# Side-chain substitutions in a minibinder against a TrmH family RNA methyltransferase

The site on this Marivirga TrmH family RNA methyltransferase posed a mixed chemical problem: leucine and isoleucine side chains lay among glutamates and an aspartate, so a partner had to cover nonpolar surface while accommodating negative charge. All structures and binding effects described here were computed, and none was measured.

Target sequence: MEELQKQHQDVVNSEHNKPLVIIAENLRTPENVGMVLRVAEAFAVKKVYFTGPHGIDLTTKVKRASRNTYQKIDFSFSESTLIVLEDLIKQQYEVVALEITKESIPVQEFSFADYAKVALVIGSERKGISEASLLEIPHSVHISLFGNNSSINVVSALSIALYEILRGN

Starting minibinder sequence: MRTVTVDLTVLGTKFTFEKELREKRRAVIVEVPESMGAEKPSDISAIVTVNGKEVEITDLSLVKYKNLDGDDVIAIIIQIFPANN

Co-folded model of the target and the binder:
């Protein structure tokens, strides 16, 4: 009887050529920090910026949650989201917030193909992206939800947004 | 886009910066060399002008970092209210 599932050694991943970075503002949970790194590696994100006043140390919990993918992805910590945004704008990144705002549109309706380089901003588990940061970001997109809850886990939302940004590659 | 001028005094030394900012932005970031020795907001005096009109500064902070050119700088992050026309 043939196996229906592929062995990991037989899997061939696709490639994409879109420079894409993630800014994770005030992400506090080690599990979510590690999962952001794992998801970023899976989608070949160029770099992850973890921002916030105290930063996040690369703890054993973070390493475990990443399933050791933290070794395969570029990332840094910065105390200031605003500095990271300014530097990415200088590098010609178009900045897009993943956040439900009065002006946000469904992620599938935003034309990511119009921009050579994209920086995607995600916010804290409880408070989302700070107002100070949102004022500096020209675009907001959201994941359309159809159930009774108004939100989902930030890493789940990130995974959906990354898939949408990279579809057709 | 808005034309923004930042006039700084950092421990007695004067700098002028000009920038273009998208209409909704309220943060202006300027850099001075880390060697200037500024440590705290009271080491800085700033005036921000938007389209020729002085605006209120609502917050000012300093962050030491290495910029894109590899220089050790103090980033001065200035938050403002927009000027009224």
């Amino acid at each position: 009887m043939e196996e229906l599932q592929k062995q990991h050694q037989d899997v061939v991943n696709s490639e994409h050529n879109k420079p894409l970075v993630i800014i994770a503002e005030n992400l506090r949970t080690p599990e979510n920090v590690g999962m952001v790194l794992r998801v970023a590696e899976a989608f070949a994100v160029k770099k992850v910026y973890f921002t916030g006043p105290h930063g996040i140390d690369l703890t054993t919990k973070v390493k475990r949650a990443s399933r050791n993918t933290y070794q395969k992805i570029d990332f840094s910590f910065s105390e200031s989201t605003l500095i990271v945004l300014e530097d990415l704008i200088k590098q010609q990144y178009e900045v897009v917030a993943l956040e439900i705002t009065k002006e946000s549109i469904p992620v599938q309706e935003f034309s990511f193909a119009d921009y050579a380089k994209v920086a995607l901003v995600i916010g804290s588990e409880r408070k989302g992206i700070s107002e100070a940061s949102l004022l500096e970001i020209p675009h907001s997109v959201h994941i359309s939800l159809f159930g009774n809850n108004s939100s989902i886990n930030v890493v789940s939302a990130l995974s959906i947004a990354l898939y949408e940004i990279l579809r057709g590659n | 886009m808005r034309t923004v001028t930042v006039d700084l005094t950092v421990l007695g030394t004067k700098f002028t910066f000009e920038k273009e900012l998208r209409e909704k932005r309220r943060a202006v970031i300027v850099e001075v060399p880390e060697s200037m020795g500024a440590e705290k907001p009271s080491d800085i005096s700033a005036i921000v002008t938007v389209n020729g009109k002085e605006v209120e500064i609502t917050d000012l902070s300093l962050v030491k970092y290495k910029n894109l050119d590899g220089d050790d700088v103090i980033a001065i992050i200035i938050q403002i209210f927009p000027a009224n026309n």

The 85-residue binder began with strand residues laid against target L82 and I83, and a basic loop beside target L135 and E136. Each candidate was compared with the baseline, the best design up to that point. All substitutions were in the binder and came in pairs, so their individual effects could only be inferred.

## 1. R25→N and V63→Y

R25→N with V63→Y was predicted to diminish binding. In the loop, R25 had formed salt bridges with target E86 and E136, whereas asparagine only hydrogen-bonded to and rested against E136. The strand tyrosine added contact with target S80 and a hydrogen bond to the backbone of target E79, apparently too little to repay the lost charge pairing.

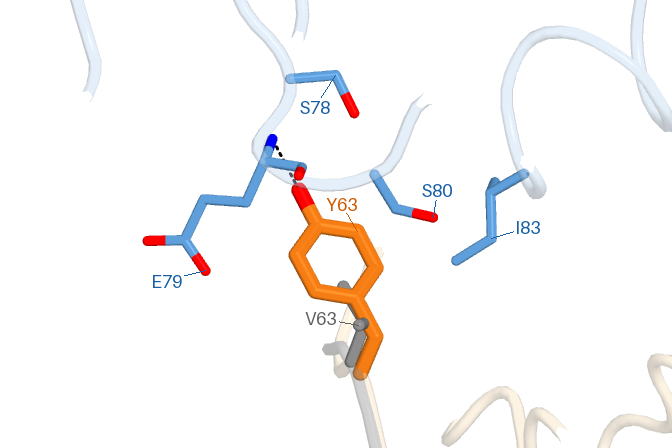
V63→Y beside target E79, S80 and I83, with the old side chain gray, the new one orange and target residues blue. Only one of the repeated predictions is pictured each time, with dashes for its possible hydrogen bonds; only those that persist from model to model count as bonds in the text.

## 2. I29→V and L68→N

With I29→V and L68→N, predicted affinity fell sharply. No reliable binding arrangement emerged. Strand residue I29 had covered target L82, I83 and E86, and loop residue L68 had lain against target D87, K90 and Q91. Shortening one and making the other polar probably removed nonpolar packing.

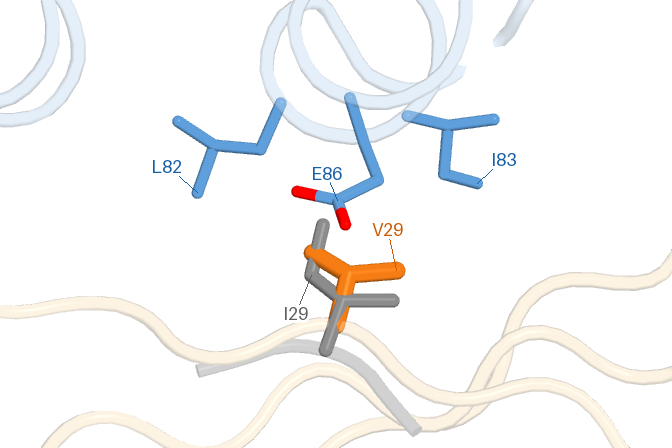
I29→V near target L82, I83 and E86.

## 3. R22→Q and E31→D

Predicted binding was weaker after R22→Q and E31→D. Loop residue R22 had touched target P138 and hydrogen-bonded to the backbone of target L135. Strand residue E31 had paired with target K90, though close to the like-charged target D87. Neither shorter replacement kept a lasting contact, and binder Y65 lost its hydrogen bond to D87.

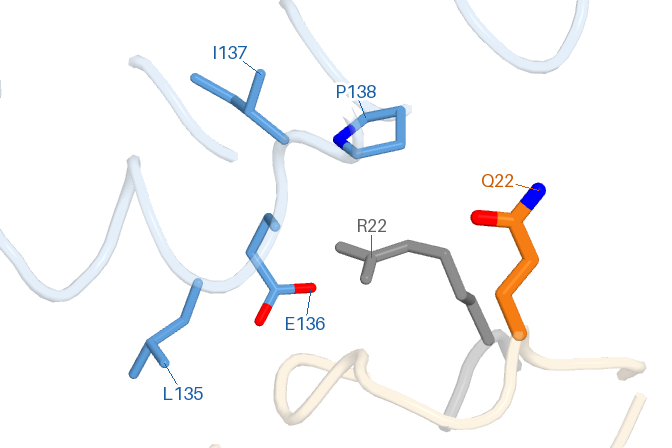
R22→Q near target L135, E136 and P138.

## 4. A27→E and I29→V

A27→E and I29→V were predicted to destabilize the complex severely. The binder could not be placed with confidence. A27 had fitted against target L82 and E136, where a glutamate would plausibly be crowded and repelled. I29→V had now appeared in two heavy losses, though never alone.

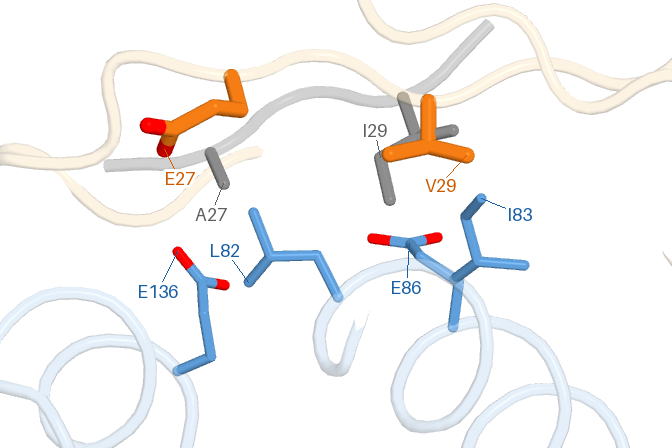
A27→E and I29→V among target L82, I83, E86 and E136.

## 5. E31→I and A75→P

Predicted affinity fell with E31→I and A75→P. Isoleucine exchanged the salt bridge to target K90 for contact with target E86. Proline still touched target I83 but, lacking an amide hydrogen, may have distorted its strand. The binder shifted, and its R26 lost contact with target L135 and E136.

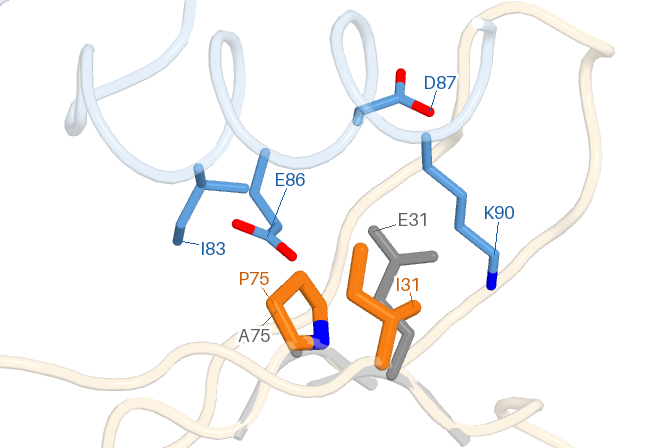
E31→I and A75→P near target I83, E86, D87 and K90, with the old binder overlaid on the new pose.

## 6. D7→N and L21→Q

D7→N with L21→Q was predicted to stabilize the complex. Neither strand position engaged the target consistently before or after, and binder I29 lost contact with target I83, so the contacts did not explain the gain. This candidate became the baseline.

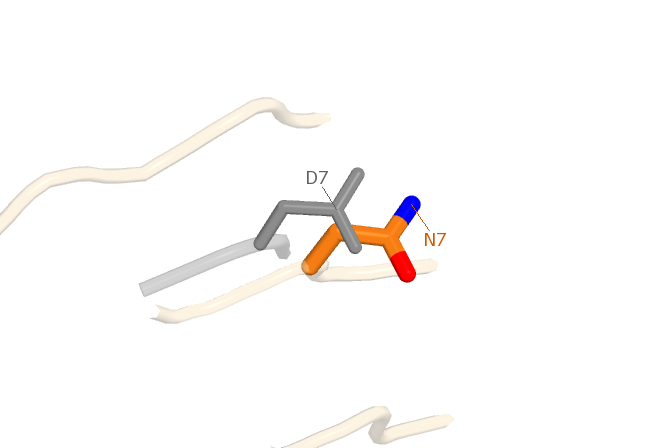
D7→N, with no target residue close enough to be drawn.

## 7. K19→I and R26→Q

K19→I and R26→Q made predicted binding much weaker. The complex had no dependable geometry. Strand residue K19 had paired with target E86, while R26 had rested on target L135 and hydrogen-bonded through its backbone to target E136. Removing two positive charges may have reduced attraction to this acidic surface.

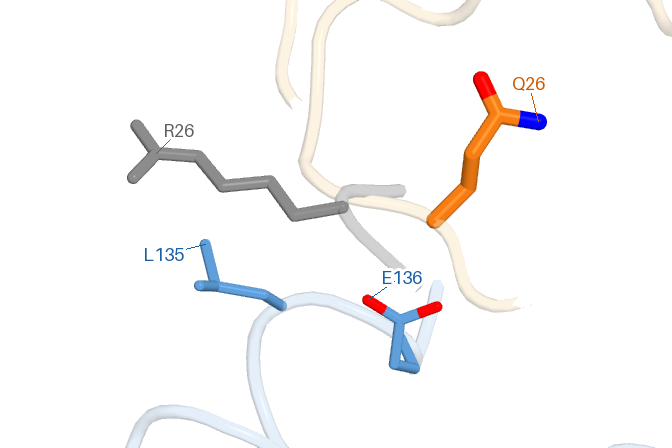
R26→Q near target L135 and E136, with the variant overlaid on the earlier pose.

## 8. R22→Y and Y65→G

Predicted affinity dropped steeply with R22→Y and Y65→G. The binder's position became uncertain. Tyrosine could not readily reproduce the hydrogen bonds from R22 to the backbone of target L135 and E136. Glycine removed a side chain that had covered target I83 and bonded to target D87, and may also have loosened its strand.

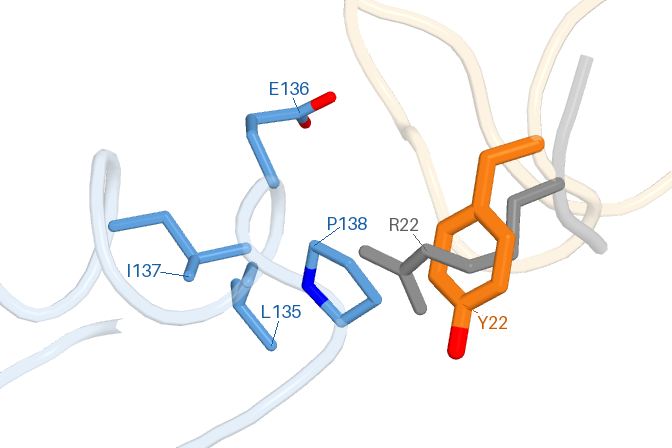
R22→Y near target L135, E136 and P138.

## 9. K24→Y and I44→V

K24→Y with I44→V was predicted to boost binding. In the baseline, K24 had only grazed target L135, but tyrosine lay against target E136, I137 and P138, a surface plausibly suited to a flat ring. Binder R22 traded a hydrogen bond to the E136 backbone for a salt bridge with target E94. Strand position 44 stayed outside the interface. Both substitutions were carried forward.

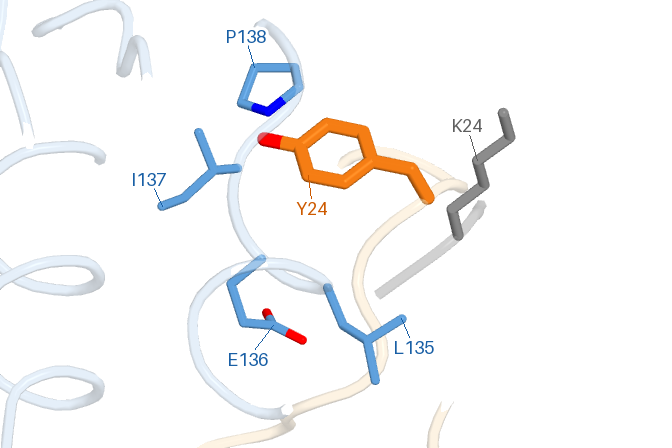
K24→Y beside target E136, I137 and P138.

## 10. R25→W and R26→V

R25→W and R26→V were predicted to diminish binding greatly. No convincing complex was modelled. Tryptophan could not replace the salt bridges to target E86 and E136, and valine offered less reach toward target L135. The loop probably depended on long, positive side chains.

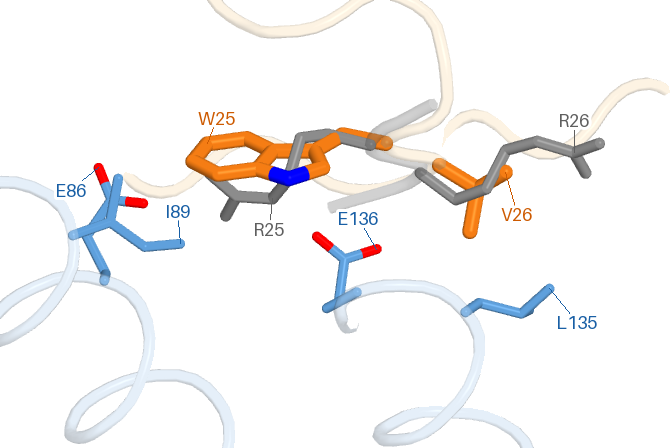
R25→W and R26→V near target E86, L135 and E136, with the variant overlaid on the earlier pose.

## 11. A27→V and E31→K

With A27→V and E31→K, predicted binding was weaker. Valine kept alanine's packing and backbone hydrogen bond with target E136, and lysine turned a repulsion from target D87 into a salt bridge. These contacts did not account for the loss, although valine may have been too bulky.

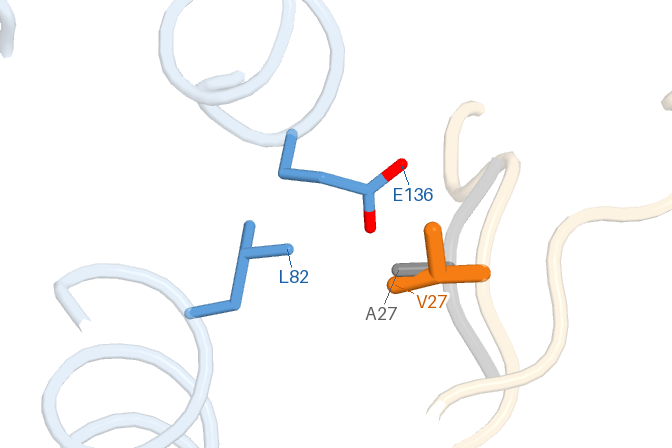
A27→V near target L82 and E136.

## 12. R25→D and L68→R

R25→D and L68→R were predicted to destabilize the complex markedly. The binder moved to a different surface, where R68 paired with target E164 instead of covering target D87 and Q91. Aspartate at position 25 would have faced target E86 and E136, and that repulsion plausibly disfavored the original site.

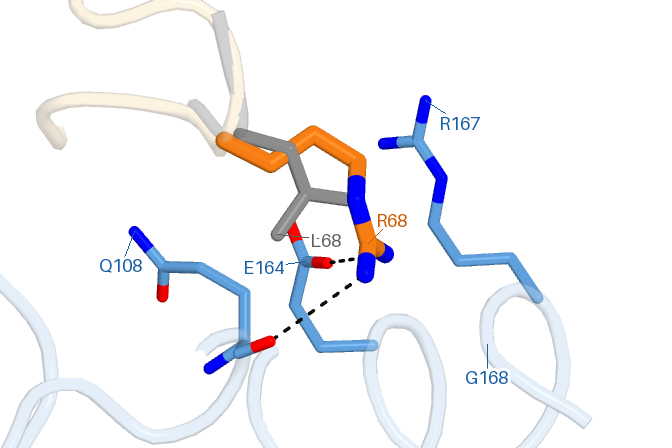
L68→R near target Q108, E164 and R167, with the old binder overlaid on the new pose.

## 13. K19→E and N85→E

K19→E with N85→E left predicted affinity essentially unchanged. A salt bridge to target E86 became a like-charge encounter, loop position 85 remained uninvolved, and binder I29 regained contact with target I83. The K19 bridge therefore seemed dispensable, pointing toward R26→Q in candidate 7. The baseline was retained.

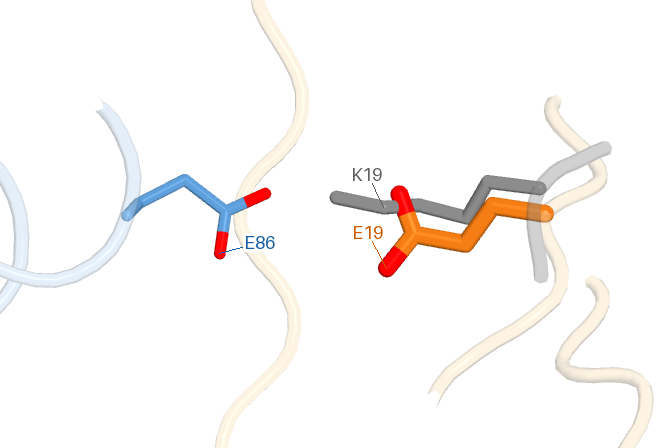
K19→E beside target E86.

## 14. R26→K and L68→P

Predicted affinity fell after R26→K and L68→P. Lysine preserved the contacts with target L135 and E136, although binder R25 stopped packing against E136. Proline left target Q91 and scarcely reached target D87, making lost coverage a possible cause.

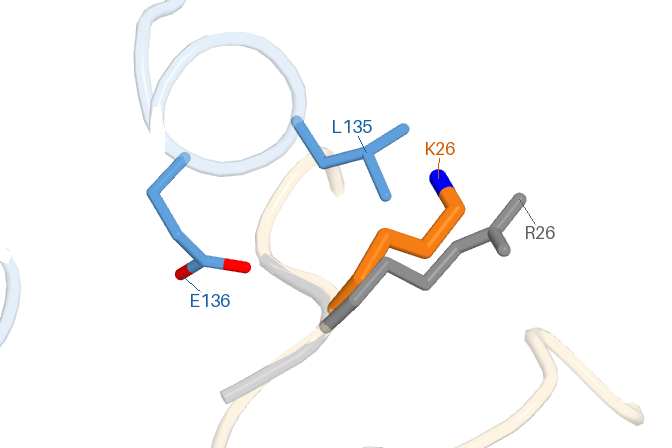
R26→K beside target L135 and E136.

## 15. Y24→Q and L68→V

Y24→Q and L68→V gave far weaker predicted binding. Glutamine abandoned target E136, I137 and P138, merely brushing target L135, and binder R22 reverted from target E94 to backbone hydrogen bonds. Valine touched target D87 but not Q91. The result was consistent with a role for the ring at position 24.

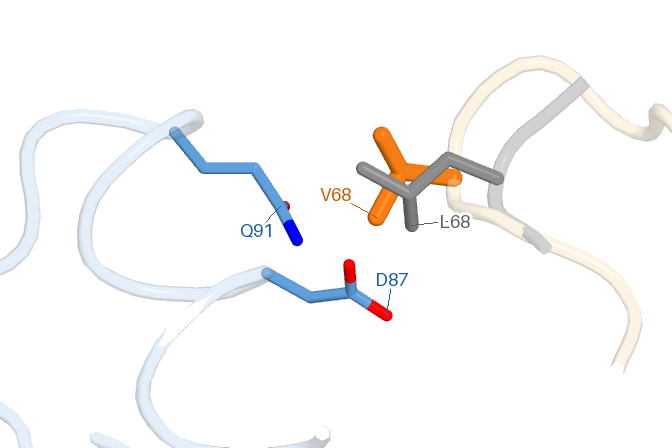
L68→V near target D87 and Q91.

## 16. R26→W and I77→H

R26→W with I77→H was predicted to weaken binding drastically. The binder relocated, placing tryptophan near target N17, K18 and P19, and histidine against target D74 and F75. Strand residue I77 had covered target L82 and I83, a nonpolar patch probably ill suited to histidine, and the loop had again lost a positive charge.

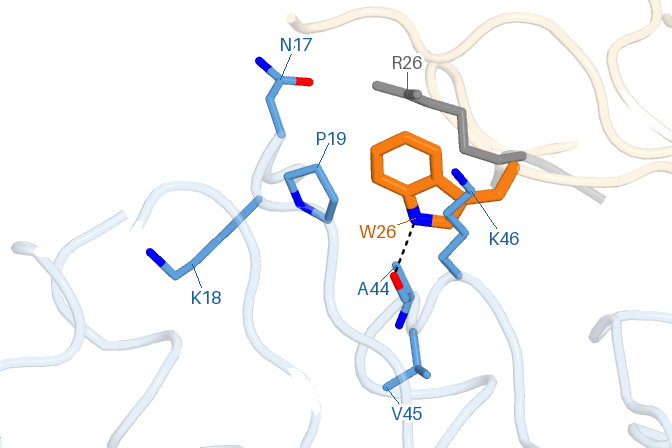
R26→W near target N17, K18, P19 and K46, with the old binder overlaid on the new pose.

## 17. R2→K and Y65→R

Predicted affinity rose with R2→K and Y65→R. Y65 had by then only packed against target I83. Arginine kept that contact and added a salt bridge to target D87, suggesting that its hydrocarbon stem and charged tip suited both neighbors. Binder R25, I29 and Q79 gained contacts with target I89, I83 and L82, respectively, while strand position 2 made none. Both substitutions were kept.

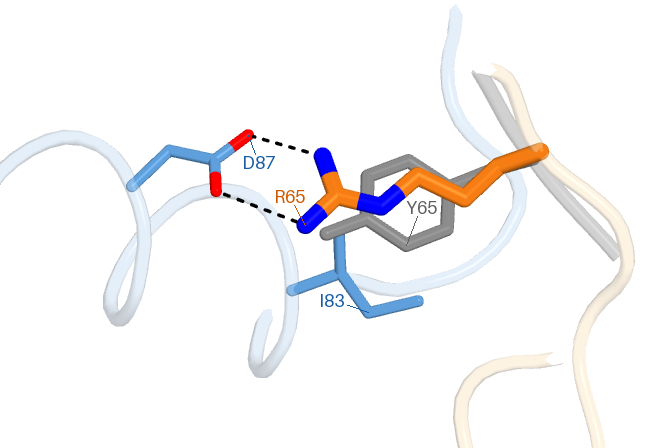
Y65→R beside target I83 and D87.

## The resulting design and the preferences of the site

Candidate 17 was the best overall, carrying R2→K, D7→N, L21→Q, K24→Y, I44→V and Y65→R. Its interface was modelled with confidence, and its predicted binding was far stronger than that of the starting design.

Final sequence: MKTVTVNLTVLGTKFTFEKEQREYRRAVIVEVPESMGAEKPSDVSAIVTVNGKEVEITDLSLVKRKNLDGDDVIAIIIQIFPANN

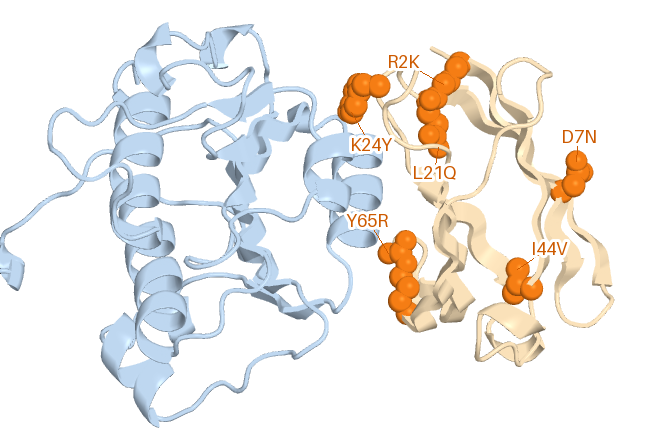
The final complex, with the target pale blue, the binder pale orange and substituted side chains as orange spheres.

The predictions favored nonpolar binder strand residues, I29, V63, A75 and I77, over the patch formed by target L82 and I83. Around it they favored arginines: R25 for target E86 and E136, R22 for target E94, R26 against target L135, and R65 spanning target I83 and D87. The binder also fared best with an aromatic ring at position 24 over target I137 and P138, leucine at 68, and a small alanine at 27, whose backbone joined that of R26 in bonding to target E136.

With the caveat that substitutions were paired, the predictions argued against removing positive charge at binder positions 22, 25 and 26, placing acids at 25 or 27, shortening I29 or L68, making I77 polar, and putting glycine or proline in the contacting strands. A salt bridge alone was an unreliable guide, since predicted binding fell in the candidate that gained one at position 31 and held in the candidate that lost one at position 19.